# Reading an Antibody Interface on a YkuS Family Protein

The surface covered by this antibody Fv lay on a YkuS family protein from Natranaerobiales. It consisted mostly of loops, rich in aspartate and glutamate but also carrying an arginine and a pair of adjacent methionines, beside small hydrophobic side chains from the strands. All structures and binding outcomes described here were computed rather than measured.

Target sequence: MKKVALEEELNFLRETLRENGYTPVSIDTDDMVSAAIITGRDENMMNIQDVEQAVPVIDARGMDERQIIQELDNRIS

Starting antibody: VH: EVQLVESGGGLIQPGGSLRLSCAASGFRVILFPMSWVRQAPGKGLEWVSVISSSGATAYADSVKGRFTISRDNSKNTLYLQMSSLRAEDTAVYYCARLRTSPKHYWGQGTMVTVSS VL: DIQMTQSPFTLSASVGDRVTITCRASQSIGSYLNWYQQKPGKAPKLLIYAATNLRSGVPSRFSGSESGTDFTLTISSLQPEDFATYYCQQLYNAPLTFGQGTKVEIK

Modelled complex:
């Protein structure tokens, strides 16, 4: 089961993540995770999009749940 | 509990190199933008560098080309590789998770002195 | 690059005074602004995040406000422990620039 870190504001996604075979965990975790989903509030400071990463960080802004799961599946499934 | 602990500071001659480390606990450094901030003795705060969650980097003009920010997920550690050091690089260097939220953290700093 | 113009650089005040420190951003930064307090030999301490939000454990005499690109830190009644240097910082875009600092001194 792949662990996915989640910001607290996105806790509404937890059930959807479990339904799609992921284990949601807190963004503030010591655990190694396979990906993170964030609101992107502080990511503007770099003005950077779509960089290849060992641990993908998905910005949920402007995405619905289906798009988020599809992105997750594409990156770590 | 979140902790950031800097190390690797010391006395170095101009033109020398030094690597600073920042060991993190309570979160994974690769999930957040992580910064270095410095303060010369008696002076204000100066942002030095950031590495984004995606691994993209940015630098202050004063250090661009001489300093490299990096991280190691297996060690949960942020680094600042400094080279071609100058007297004006003398400062306390802070590691920080800078956010516009209460989950915002600073280390206690490590002193770098560049002097003949 | 976004410039943060902080004023005044030095402020002399008495215990009980109302103190106002301002920062002006050279462009719109939304609410991506923090205020810090720093005492000699210590790391900066976050007081206000996202322009107006008081961090837990910070006394209620501290407040932040914003209007366009103007940001204000107010101490409603200065206490002896508030003599320190204060900084603003924008976190909108790198370089993540600080204001020059305001040293609040006892009169």
């Amino acid at each position: 089961m792949k662990k996915v870190a989640l910001e607290e504001e996105l806790n509404f996604l937890r059930e959807t993540l479990r339904e799609n075979g992921y284990t949601p965990v807190s963004i503030d975790t010591d655990d190694m995770v396979s990906a993170a989903i964030i609101t992107g509030r502080d990511e503007n400071m770099m003005n950077i999009q779509d960089v290849e990463q060992a641990v993908p960080v998905i910005d949920a802004r402007g995405m619905d749940e289906r798009q988020i799961i599809q992105e997750l599946d594409n990156r770590i499934s | 509990e979140v902790q950031l602990v800097e190390s690797g500071g010391g006395l170095i001659q101009p033109g020398g190199s030094l690597r600073l480390s920042c060991a993190a606990s309570g979160f994974r450094v690769i999930l957040f933008p992580m910064s270095w901030v410095r303060q010369a003795p008696g002076k204000g705060l100066e942002w030095v560098s950031v590495i984004s969650s995606s691994g993209a980097t940015a630098y202050a003009d004063s250090v661009k080309g001489r300093f490299t920010i990096s991280r190691d997920n297996s060690k949960n550690t942020l680094y600042l590789q400094m080279s071609s050091l100058r007297a004006e690089d003398t400062a306390v260097y802070y590691c920080a998770r800078l956010r516009t939220s209460p989950k915002h953290y600073w280390g206690q700093g490590t002193m770098v002195t560049v002097s003949s | 690059d976004i410039q943060m113009t902080q004023s005044p650089f030095t402020l002399s005040a008495s215990v009980g005074d109302r103190v106002t420190i301002t920062c002006r951003a050279s462009q719109s930064i939304g609410s991506y602004l923090n205020w810090y307090q720093q005492k000699p030999g210590k790391a900066p301490k976050l007081l206000i995040y996202a322009a107006t939000n008081l961090r837990s454990g910070v006394p209620s005499r501290f407040s932040g406000s914003e209007s366009g690109t103007d940001f204000t830190l107010t101490i409603s009644s200065l206490q002896p422990e508030d003599f320190a240097t204060y900084y603003c910082q924008q976190l909108y875009n790198a370089p993540l620039t600080f204001g020059q600092g305001t040293k609040v001194e006892i009169k």

Antibody residues are marked VH or VL and numbered sequentially along each chain. Each mutant was made from the running best, initially the starting antibody, and compared with it for predicted binding.

## VH CDR1, VH CDR2 and the hydrophobic patches

VH Ala58 to Gln lengthened a CDR2 side chain that only grazed target Met46. The mutant was about level with the start by the score and was not kept. The glutamine brushed target Met46 and Asn47, probably too lightly to matter.

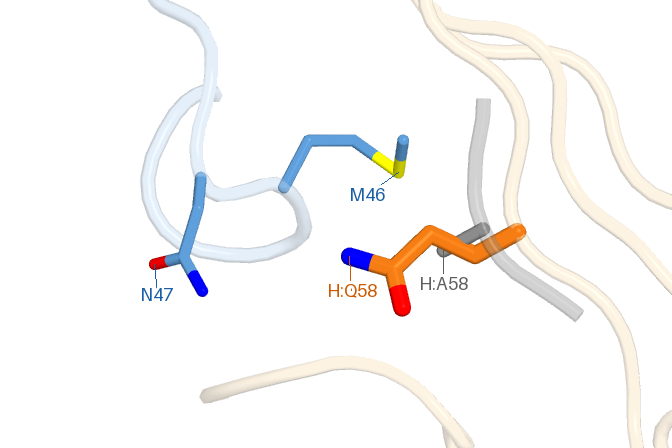
VH Ala58 to Gln is shown near target Met46 and Asn47, with the old side chain gray, the new one orange and target residues blue. Each close-up shows one of several predicted models, with close polar atoms joined by dashes; a bond that most other predictions lack is treated as absent in the text.

VH Leu31 to Lys put a charge in CDR1, where the leucine rested against target Val33 and Ala36. The calculation disfavored it, and leucine stayed. The mutant could not be placed reliably on the target, so its contacts were unknown. A likely cost was bringing a charged amine, which needs water or a polar partner, onto a hydrophobic patch.

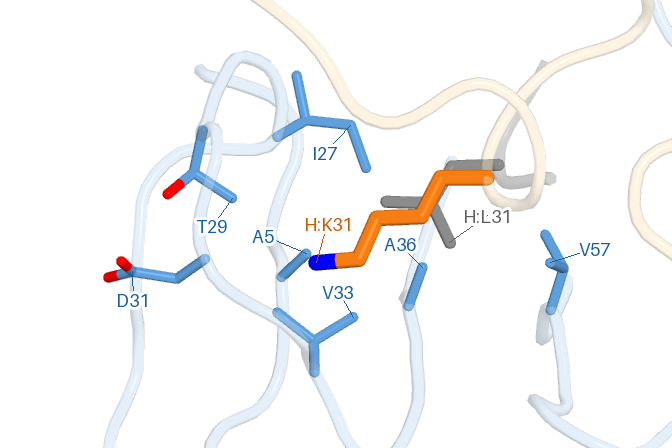
VH Leu31 to Lys is laid onto the earlier design's pose, near target Ile27, Val33 and Ala36.

VH Ser52 to Gly removed a small CDR2 side chain lying against target Met46. Predicted binding hardly moved, and serine was retained. Glycine made only faint contact with the methionine, which suggested that the serine's packing had contributed little.

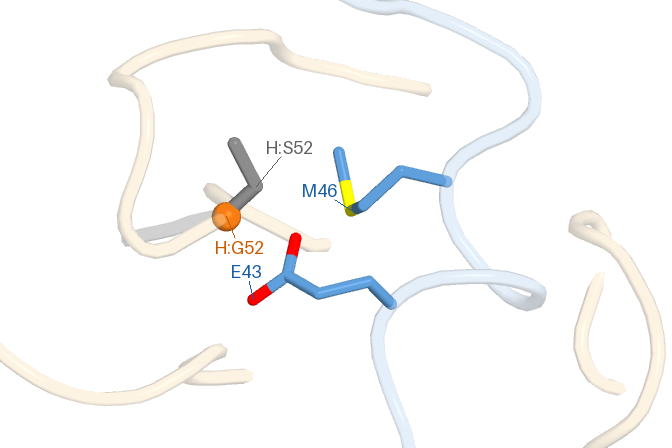
VH Ser52 to Gly is shown with target Glu43 and Met46.

VH Ala56 to Val added a branch where the CDR2 alanine touched target Ile48. The calculation had no clear preference, so the running best stood. Valine merely skimmed target Met46 and Ile48, apparently making no use of its extra bulk.

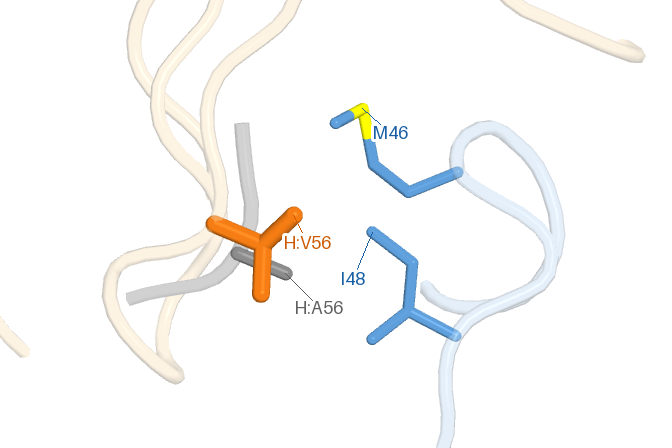
VH Ala56 to Val appears beside target Met46 and Ile48.

## VH CDR3, the VL loops and the target's Arg41 loop

VL Tyr32 to Asp replaced a CDR1 residue that lay against target Arg41 and hydrogen-bonded to its backbone. The result was an equivalent predicted binder, which was not carried forward. Aspartate formed a salt bridge with the same arginine, perhaps trading one interaction for another of similar worth.

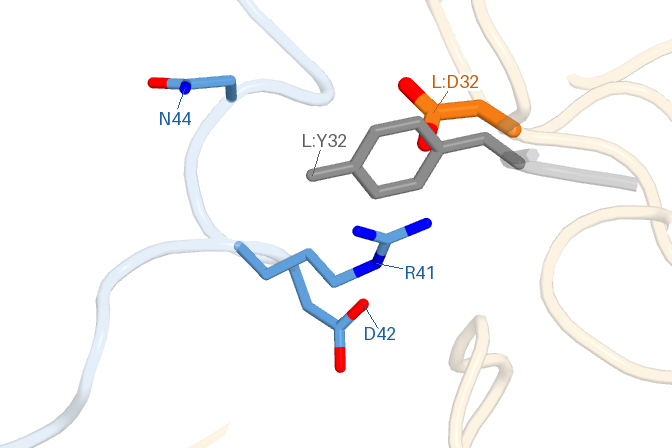
VL Tyr32 to Asp is shown with target Arg41, Asp42 and Asn44.

VH Ser101 to Asp introduced a negative charge at a CDR3 position with no lasting target contact. This substitution was favored by the calculation and entered the running best. Yet the aspartate sat near target Asp42, a like charge. VH Arg99 also lost its salt bridge and packing with that residue, and VL Tyr32 lost its hydrogen bond to the target Arg41 backbone. These contacts did not explain the gain.

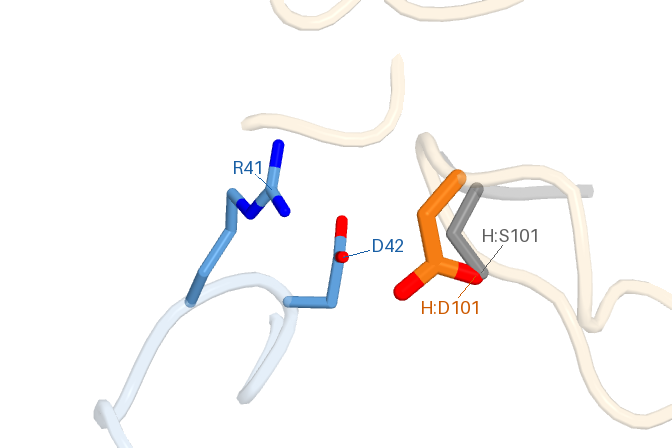
VH Ser101 to Asp appears near target Arg41 and Asp42.

VH Thr100 to Ser took a methyl group from the neighboring residue, which packed against target Asp42 and hydrogen-bonded to it through both side chain and backbone. The mutant was a poorer predicted binder and was dropped. Its position on the target was too uncertain to read contacts from. Since serine kept the hydroxyl, threonine's methyl may have supplied packing or held that hydroxyl in place.

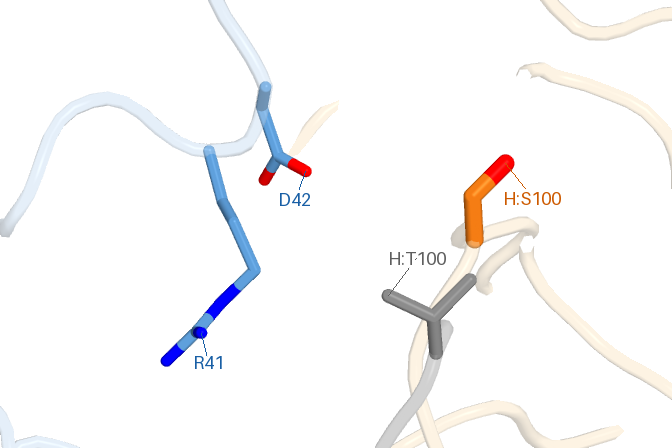
VH Thr100 to Ser is shown with target Arg41 and Asp42.

VL Asn93 to Arg changed a CDR3 residue that leaned on target Met46 and hydrogen-bonded to its backbone. By the score it was inferior, and asparagine remained. Arginine only brushed target Met45 and Asn47. Other contacts appeared, including a backbone hydrogen bond between VL Ala94 and target Met45, but they seemingly did not make up for the short amide's fit.

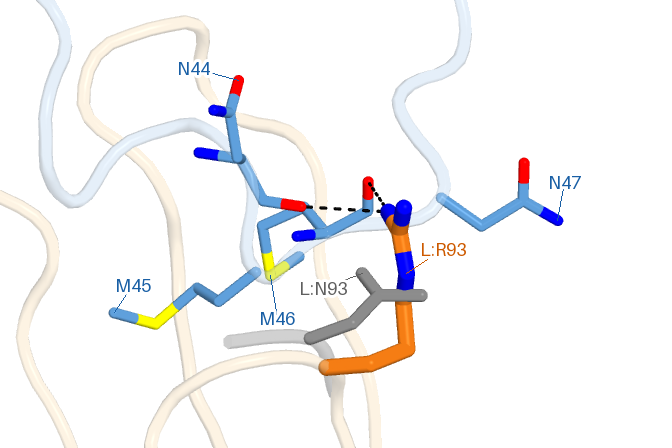
VL Asn93 to Arg is drawn along target Asn44, Met45, Met46 and Asn47.

VL Ser31 to Asn altered a CDR1 residue that had no steady partner on the target. A better predicted binder resulted and became the running best, with VH Asp101 retained. The asparagine hydrogen-bonded to target Arg41, and VL Tyr32 regained its bond to that residue's backbone. The amide probably spanned a gap that serine was too short to cross.

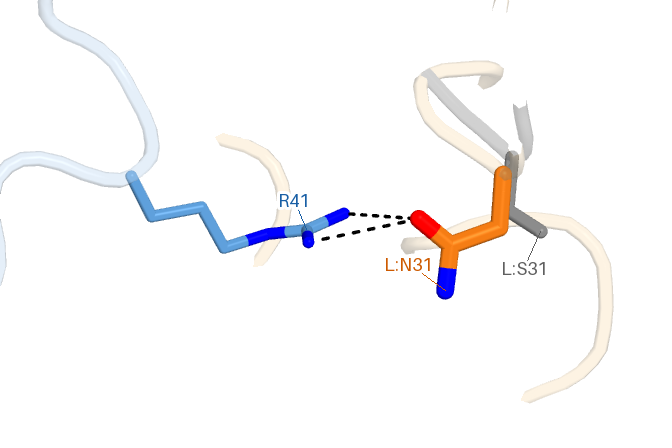
VL Ser31 to Asn appears beside target Arg41.

VL Tyr92 to Glu exchanged a CDR3 ring, in slight contact with target Asn44, for an acid. The score was essentially unchanged, and tyrosine stayed. Glutamate touched target Asn44 and Met45 just as lightly, suggesting a peripheral position. Some polar contacts elsewhere disappeared without evident cost, among them the salt bridge from VH Lys103 to target Glu8.

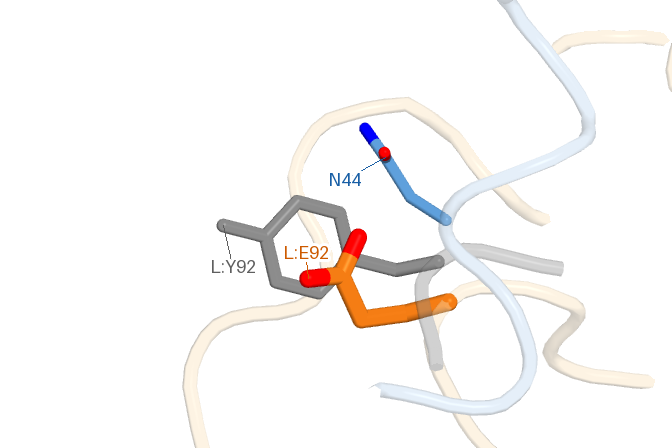
VL Tyr92 to Glu is shown with target Asn44.

## The CDR1 loops and the VH CDR2 edge

VH Ala58 to Gln was tried again in the updated antibody, where the alanine grazed target Met45. The calculation neither favored nor disfavored it, and it was left out. Glutamine reached loosely toward target Met46, Asn47 and Ile48, apparently finding no firm partner in either background.

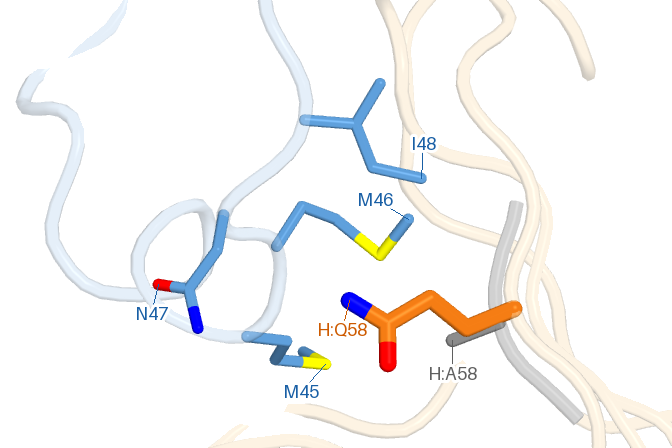
VH Ala58 to Gln is drawn near target Met45, Met46, Asn47 and Ile48.

VH Phe32 to Leu placed a smaller hydrophobic side chain where the CDR1 ring pressed on target Ile27. The mutant proved superior by the score, and leucine joined the running best. It kept the contact with target Ile27, while VH Val2 came to rest on target Asp28 and the VH Phe27 backbone lost a hydrogen bond to target Asp30. Leucine may have let the surrounding surfaces settle together more comfortably.

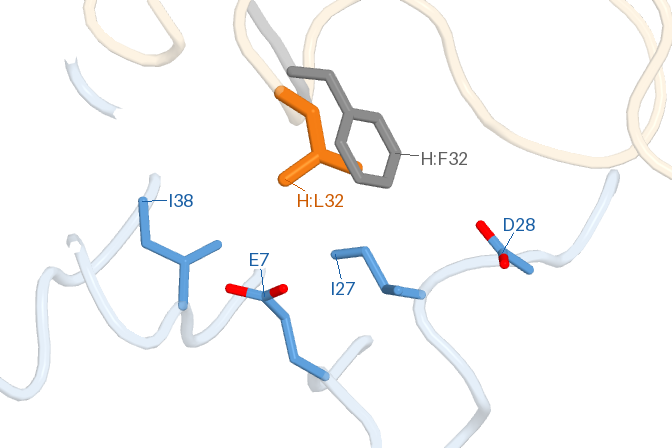
VH Phe32 to Leu is shown among target Glu7, Ile27, Asp28 and Ile38.

VH Ala56 to Tyr set a large ring where alanine now lightly touched target Met46, Gln49 and Val51. Predicted binding stayed about the same, so alanine was kept. The tyrosine did pack against target Met46 and Ile48. Together with the valine mutant, this suggested that the position had room for bulk but gained little from it.

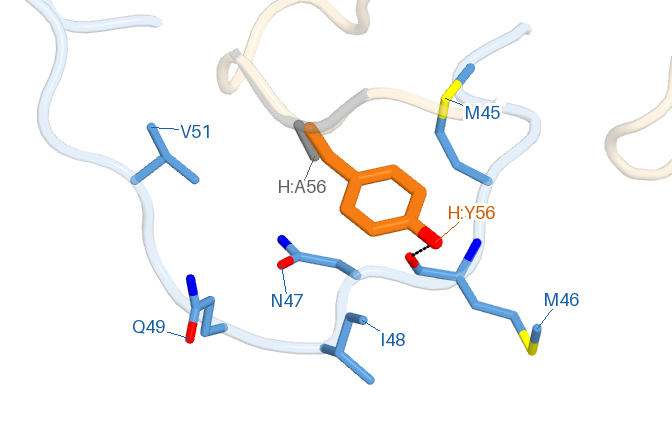
VH Ala56 to Tyr appears with target Met46, Ile48, Gln49 and Val51.

VH Gly26 to Val added a side chain to a CDR1 residue whose backbone hydrogen-bonded to target Asp30 and to the backbone of target Thr29. It was disfavored by the calculation and discarded. Both bonds vanished, leaving valine in loose contact with target Asp28, Thr29 and Asp30, and VH Val2 no longer packed against target Asp28. Glycine probably allowed a close approach or backbone shape that a branched residue could not match.

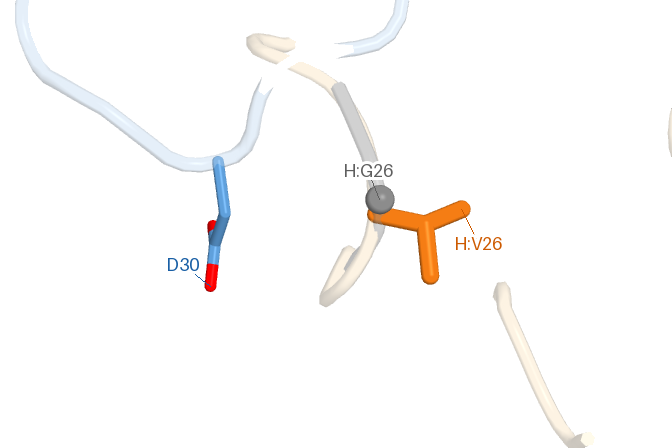
VH Gly26 to Val is shown beside target Asp30.

VL Asn31 to Arg replaced the amide that hydrogen-bonded to target Arg41. This made a poorer predicted binder, and asparagine was retained. The new arginine found no stable contact. VH Asp101 gained a salt bridge to target Arg41, but VH Arg99 also came near that positive charge. As with serine, the missing hydrogen bond was a plausible cause, perhaps compounded here by repulsion.

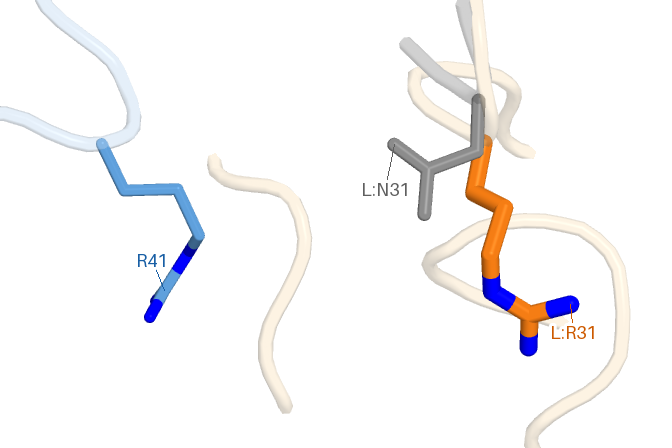
VL Asn31 to Arg is drawn with target Arg41.

VH Arg28 to Asn shortened a CDR1 residue that lay across target Asp30 and Asp31 and hydrogen-bonded to the backbone of the former. The mutant was inferior by the score and was set aside. Asparagine bonded to the backbones of target Thr29 and Asp31 and still touched target Asp30, but VH Gly26 lost its bond to target Thr29. The new bonds apparently could not replace a long, positive side chain over an acidic loop.

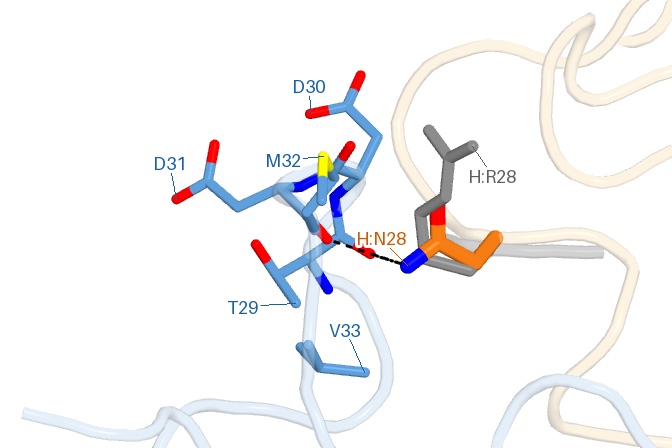
VH Arg28 to Asn is shown along target Thr29, Asp30 and Asp31.

## The interface as a whole

The best design combined VH Ser101 to Asp, VL Ser31 to Asn and VH Phe32 to Leu. It was a far better predicted binder than the start, and its interface was modelled with moderate confidence.

Final antibody: VH: EVQLVESGGGLIQPGGSLRLSCAASGFRVILLPMSWVRQAPGKGLEWVSVISSSGATAYADSVKGRFTISRDNSKNTLYLQMSSLRAEDTAVYYCARLRTDPKHYWGQGTMVTVSS VL: DIQMTQSPFTLSASVGDRVTITCRASQSIGNYLNWYQQKPGKAPKLLIYAATNLRSGVPSRFSGSESGTDFTLTISSLQPEDFATYYCQQLYNAPLTFGQGTKVEIK

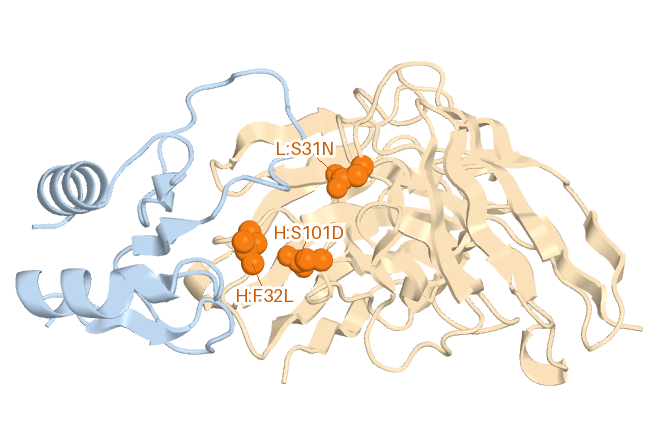
The final complex is shown with the target pale blue, the antibody pale orange and side chains that differ from the start as orange spheres.

Along the target's acidic loop around Asp30, the predictions favored glycine at VH 26 for backbone hydrogen bonding and a long, positive arginine at VH 28. On the hydrophobic patch formed by target Ile27, Val33 and Ala36, they favored leucines at VH 31 and VH 32. The target's Arg41 loop was best served by compact hydrogen-bonding residues: threonine at VH 100 and asparagine at VL 31 and VL 93. Aspartate was preferred to serine at VH 101, for reasons that remained unclear.

The substitutions tried at VH 52, 56 and 58 and at VL 32 and 92 made little predicted difference. The changes to avoid, by the calculation, were lysine on the hydrophobic patch, arginine in place of either VL asparagine, a branched side chain at VH 26, and shorter replacements for VH Arg28 or VH Thr100.